A helical minibinder against the nucleoid-associated protein E6J75_04145

A phenylalanine, the only aromatic residue on the helical part of the site, marks one end of a largely nonpolar surface on the nucleoid-associated protein E6J75_04145 from a Deltaproteobacteria bacterium. All structures and binding changes described here are computed from predicted interfaces, not measured.

The target sequence is MSKGGFDLGGLFRQAQQLQEKLATVQQEIGARTVEASAGGGMVTAIVNGKLELVQIRIEPSLLESPDVEMLQDLIVAAVNEAVRAAQKLMADEMGKVAGGLGLGIKLPGMP

The 66-residue starting binder is SSEREELEKNIKAAKIQLDGIGIFIKYIKAGGDDEHEEEIEDLEEEYEKTSEILEDLKERLEEANN

That phenylalanine, target F12, meets K9 and A13 of the binder's first helix. Farther along, binder F24, Y27 and I28 gather around target M94. The binder's loop faces target K88 and D92, and its second helix runs toward the target's C-terminal tail. Every mutation is in the binder, and each variant is compared with its parent, the best design up to that point.

In the G20R+G31Q variant, predicted recognition of the target is far poorer. Both glycines lie in the first helix, G20 grazing target L18, Q19 and L22, and G31 grazing target Q87, K88 and A91. The variant has no reliable pose. Long side chains may crowd these close approaches, but neither mutation can be blamed alone.

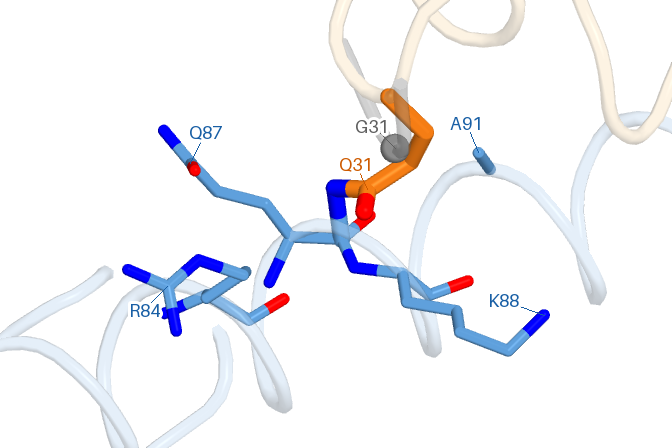
G31Q beside target Q87, K88 and A91, with the old side chain gray, the new one orange and target residues blue. In every panel, a dashed line is a polar contact in that particular model; only those that persist from model to model count as bonds in the text.

Judged against the parent, the modelled hold of I28Y+E39G is looser. The tyrosine covers target M94 and G95, as the isoleucine does, while position 39, in the second helix, is marginal before and after. The pose shifts, and the binder loses hydrogen bonds to target A15 and Q19 and the salt bridge to target K88. Either a bulkier ring or a helix-weakening glycine could be responsible.

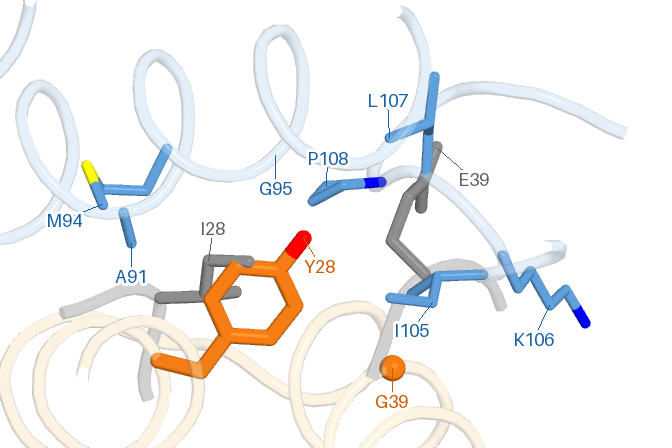
I28Y+E39G with target M94, G95, I105 and K106.

Following R60Y, predicted binding is essentially unaltered. Late in the second helix, the arginine rests on target P108, whereas the tyrosine reaches target F6. Binder H36 also stops packing against target D92. The aromatic pairing seems only to trade one peripheral contact for another.

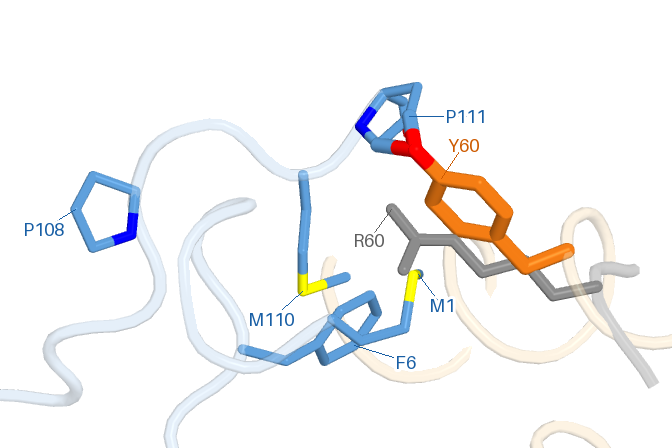
R60Y near target F6 and P108.

The computed effect of K9R+I53F on binding is neutral. Binder position 9 loses its steady contact with target F12, and position 53 moves from target I105 and L107 to L11 and P108. The larger ring finds nonpolar partners, but gains and losses appear to balance.

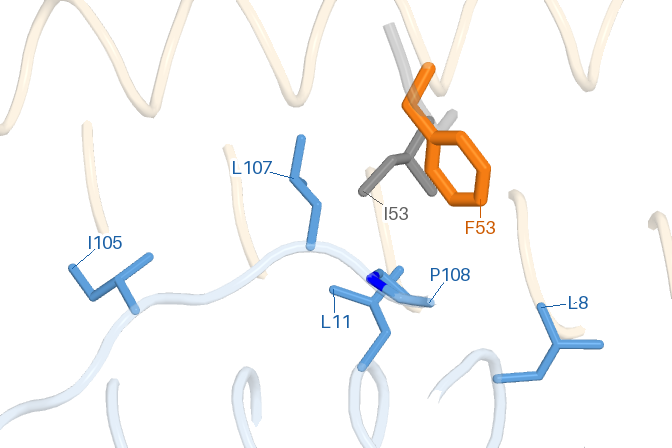
I53F among target L11, I105, L107 and P108.

In the A30Y+E35F variant, recognition is predicted to be poorer. Where binder A30 only brushes target Q87, the tyrosine lies against Q87 and M90. In the loop, the phenylalanine covers target A91 and D92 but gives up the salt bridge to K88, and neighboring binder H36 loses its hydrogen bond to D92. Covering a carboxylate while removing its polar partner may be costly, although the mutations are not separated.

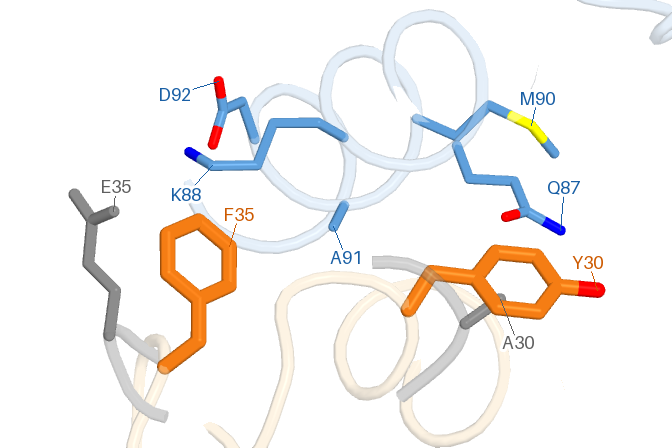
A30Y+E35F facing target Q87, K88, M90, A91 and D92.

Against the parent, the predicted grip of N10R+E39Y is much looser. In the parent, binder N10 touches target L8 and binder E39 skims target G95 and G99. Both replacements are larger and might not fit, but without a dependable pose the cause remains open.

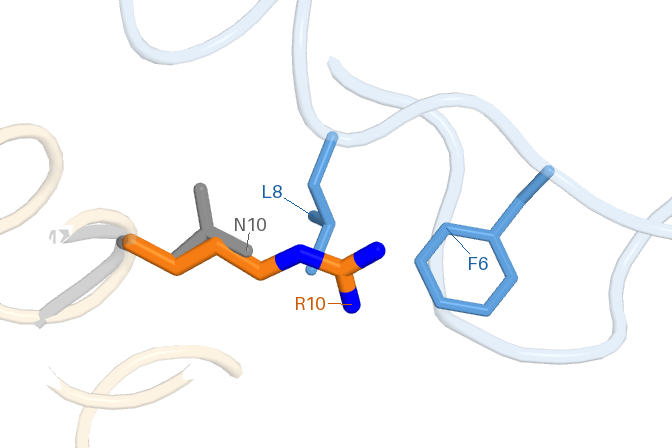
N10R near target F6 and L8, with the variant laid onto the parent's pose.

Following L43K, computed binding is sharply reduced. The leucine, in the second helix, sits against target A98, and the lysine variant yields no trustworthy pose. This single mutation suggests that the position needs a nonpolar side chain, since an alanine offers nothing to compensate a charge drawn out of water.

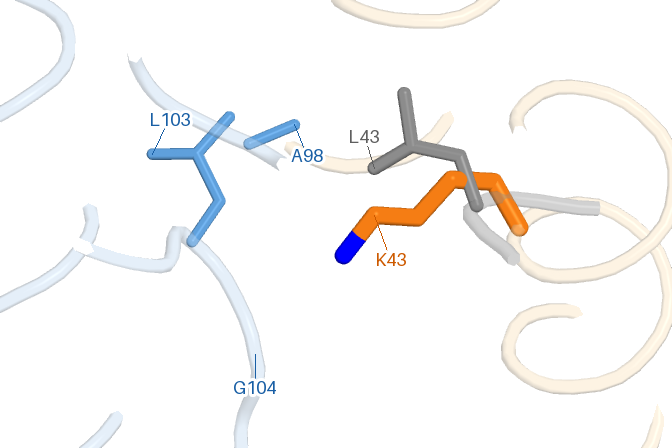
L43K beside target A98, L103 and G104.

The predicted effect of G20S on binding is favorable. The glycine hardly reaches the opposing helix, whereas the serine settles against target L18. Serine probably fills a small gap and makes the binder's helix less flexible, outweighing the lost hydrogen bond from the backbone of binder I16 to target Q19. This variant becomes the parent.

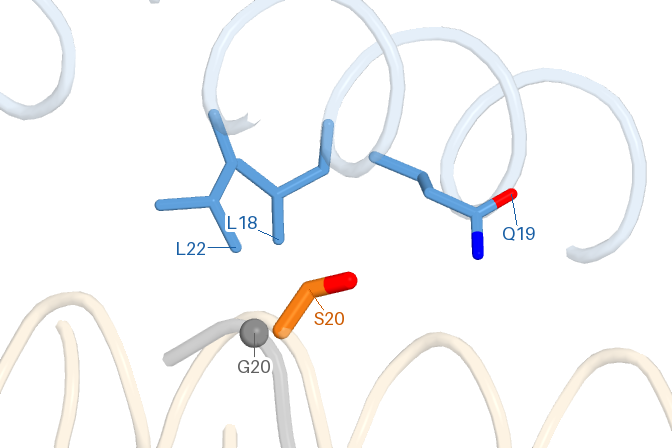
G20S opposite target L18, Q19 and L22.

In the Q17F+L57F variant, modelled recognition is poorer. Binder Q17 touches target A15, while the ring that replaces it spreads across Q14, A15, L18 and I105. Position 57, in the second helix, exchanges target L8 for F6. The broader contacts do not explain the decline.

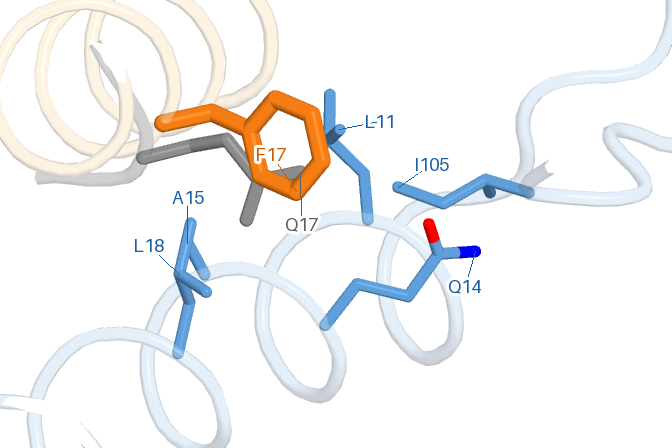
Q17F among target Q14, A15, L18 and I105.

Relative to the parent, the computed hold of K9R+I53L is neither firmer nor looser. The arginine keeps only a glancing contact with target F12. Binder I53 has little purchase in this parent, and leucine fits more closely against target L11 and L107. As with K9R+I53F, a loss at position 9 could mask a gain at 53, or both may matter little.

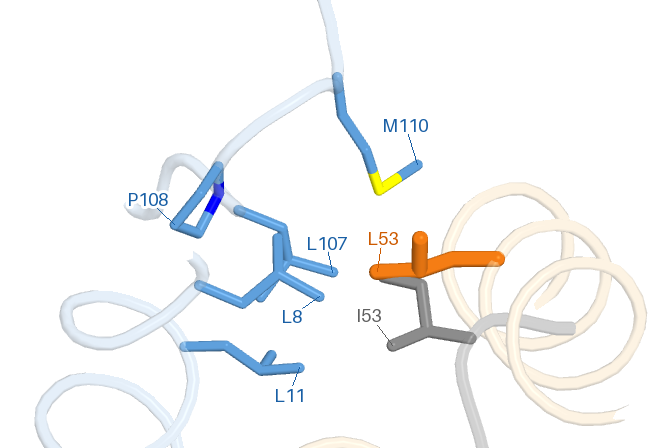
I53L near target L8, L11 and L107.

Following F24M+E46S, predicted binding is enhanced. Methionine keeps the phenylalanine's contacts with target L18, L22 and V97, though not M94. In the second helix, the glutamate lies against target I105, whereas the serine forms a hydrogen bond to the backbone of P108 and touches M110. Binder Q17, D42 and K49 gain contacts with target L107, M110 and P108, respectively. A flexible methionine and a small, uncharged serine may together let the tail nestle against the binder, but their shares are unknown. Both are carried forward with S20 in the new parent.

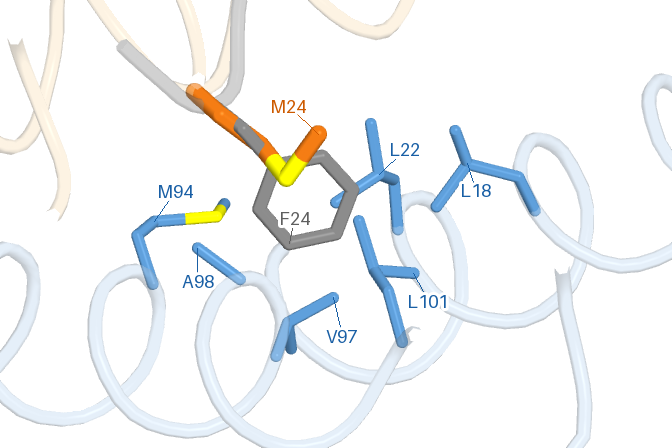
F24M among target L18, L22, M94 and V97.

The modelled effect of I16V+Q17W on binding is neutral. Valine preserves the isoleucine's contacts with target A15 and Q19. Tryptophan keeps target A15 and trades L107 for Q14, L18 and I105, while binder K49 leaves target P108. There appears to be room for a large ring at position 17, but this pair draws no benefit from it.

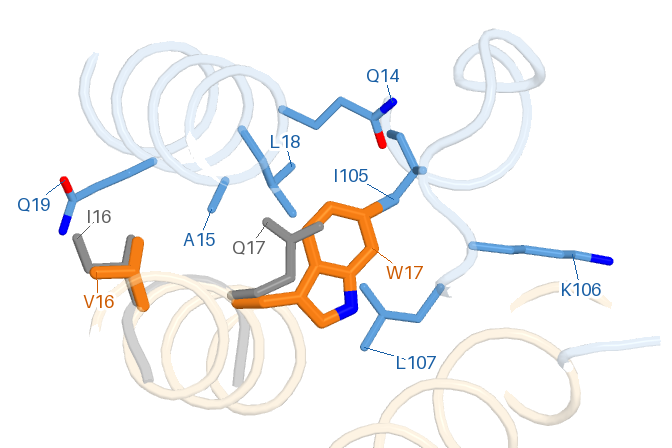
I16V+Q17W with target Q14, A15, L18, Q19 and I105.

In the S20Q variant, recognition is expected to be poorer. Glutamine extends from target L18 to Q19 and L22, but binder Q17, I23 and S46 lose contact with target A15, L22 and M110, respectively. The longer side chain probably props the helices apart. Serine outperforms both glycine and glutamine here, and a tight space would also fit the result for G20R+G31Q.

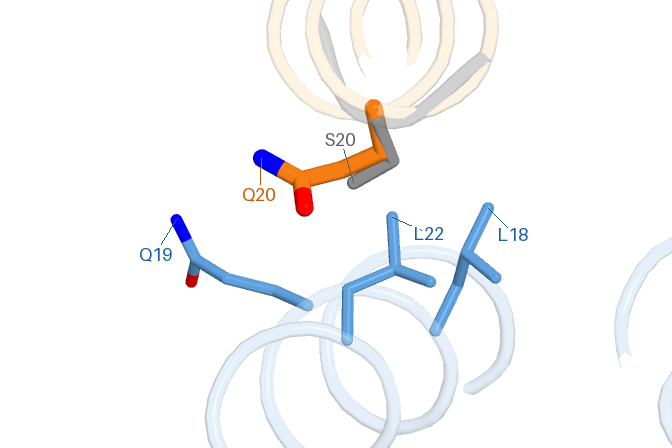
S20Q opposite target L18, Q19 and L22.

Compared with the parent, K12I+A13V has a looser predicted hold. Binder position 12 stays at the fringe of target F12, and valine meets target L11 and F12 just as alanine does. Binder K9 loses target F12, and binder K49 loses target P108. Two beta-branched residues in a row may strain the first helix without adding contact partners.

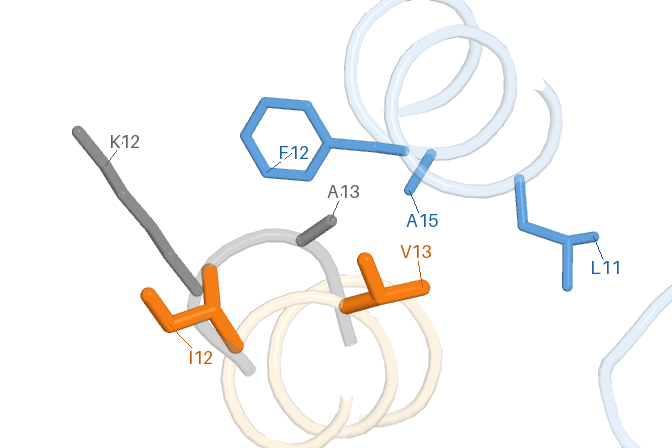
K12I+A13V near target L11, F12 and A15.

Following Q17R+L43P, modelled binding is greatly reduced. The arginine loses the glutamine's close fit to target A15 and L107. Proline still touches target A98, as leucine does, but the pose shifts, parting binder M24 from target L22 and breaking the hydrogen bond between binder H36 and target D92. A proline within a helix and a charge near leucines are both plausible causes.

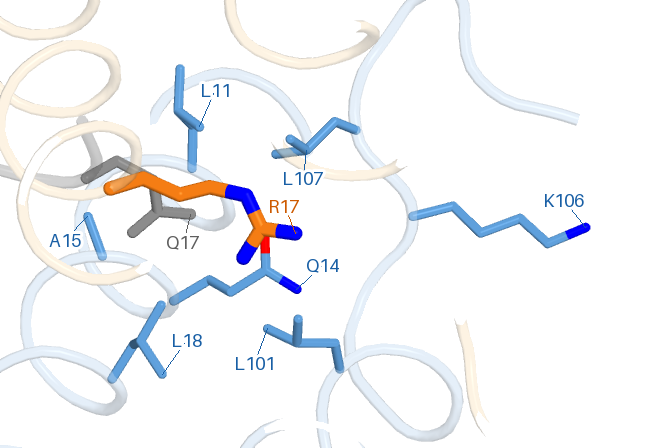
Q17R near target A15, L18, L101 and L107.

The effect of E6A on predicted binding is neutral. Neither glutamate nor alanine at this early position in the binder's first helix makes lasting contact with the target, which probably explains the indifference.

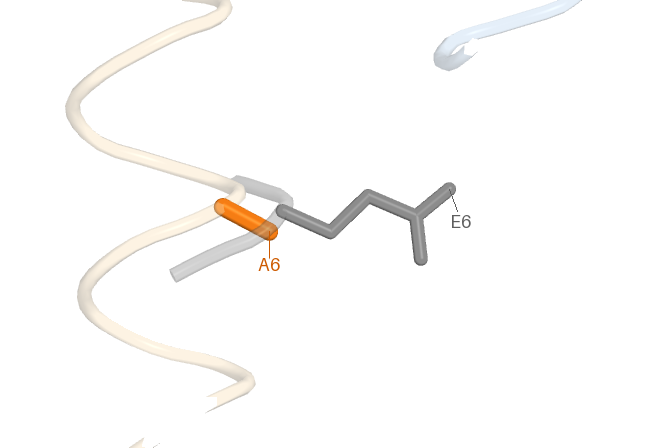
E6A, with no target residue close enough to be drawn.

In the E35Q variant, computed recognition is intact. The salt bridge from the binder's loop to target K88 becomes a hydrogen bond, the like-charge encounter with target D92 disappears, and binder H36 gains contact with target A91. Attraction lost and repulsion relieved seem to cancel.

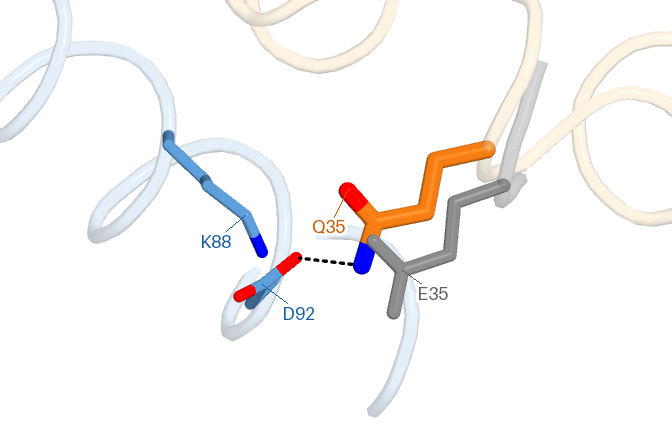
E35Q with target K88 and D92.

The best design overall is G20S+F24M+E46S, which has a confidently modelled interface and is predicted to bind better than the starting binder.

Its sequence is SSEREELEKNIKAAKIQLDSIGIMIKYIKAGGDDEHEEEIEDLEESYEKTSEILEDLKERLEEANN

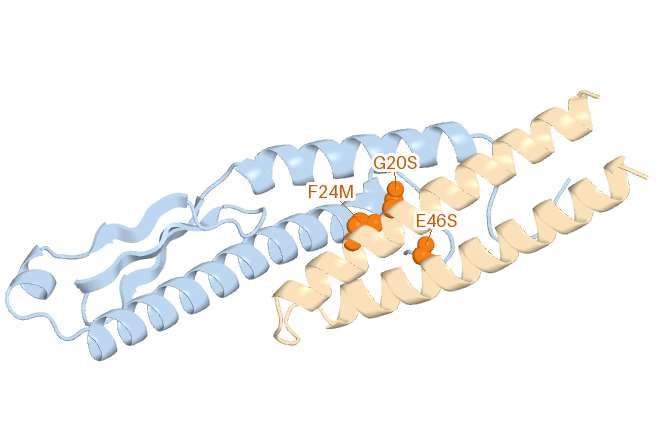
The final complex, with the target pale blue, the binder pale orange and side chains that differ from the start as orange spheres.

The predictions favor a mostly nonpolar face on the binder's first helix: A13 against target L11 and F12, I16 against A15 and Q19, I23 and M24 against the patch formed by L18, L22 and V97, and Y27 and I28 around M94, with the tyrosine also hydrogen-bonded to target Q26. Within that face, binder position 20 does best with a small side chain such as serine against target L18. In the second helix, the predictions favor leucine at 43 against target A98 and, in combination with M24, serine at 46 to engage the backbone of the target's tail. The binder's loop suits polar residues, with glutamate or glutamine at 35 for target K88 and histidine at 36 for target D92.

The clearest things to avoid are lysine at binder position 43 and a long side chain at 20. Evidence from paired mutations also cautions against proline in the second helix, adjacent beta-branched residues at 12 and 13, and aromatic rings at 30 and 35. No variant that adds an aromatic ring improves predicted binding, so this target appears to reward a close fit more than extra bulk.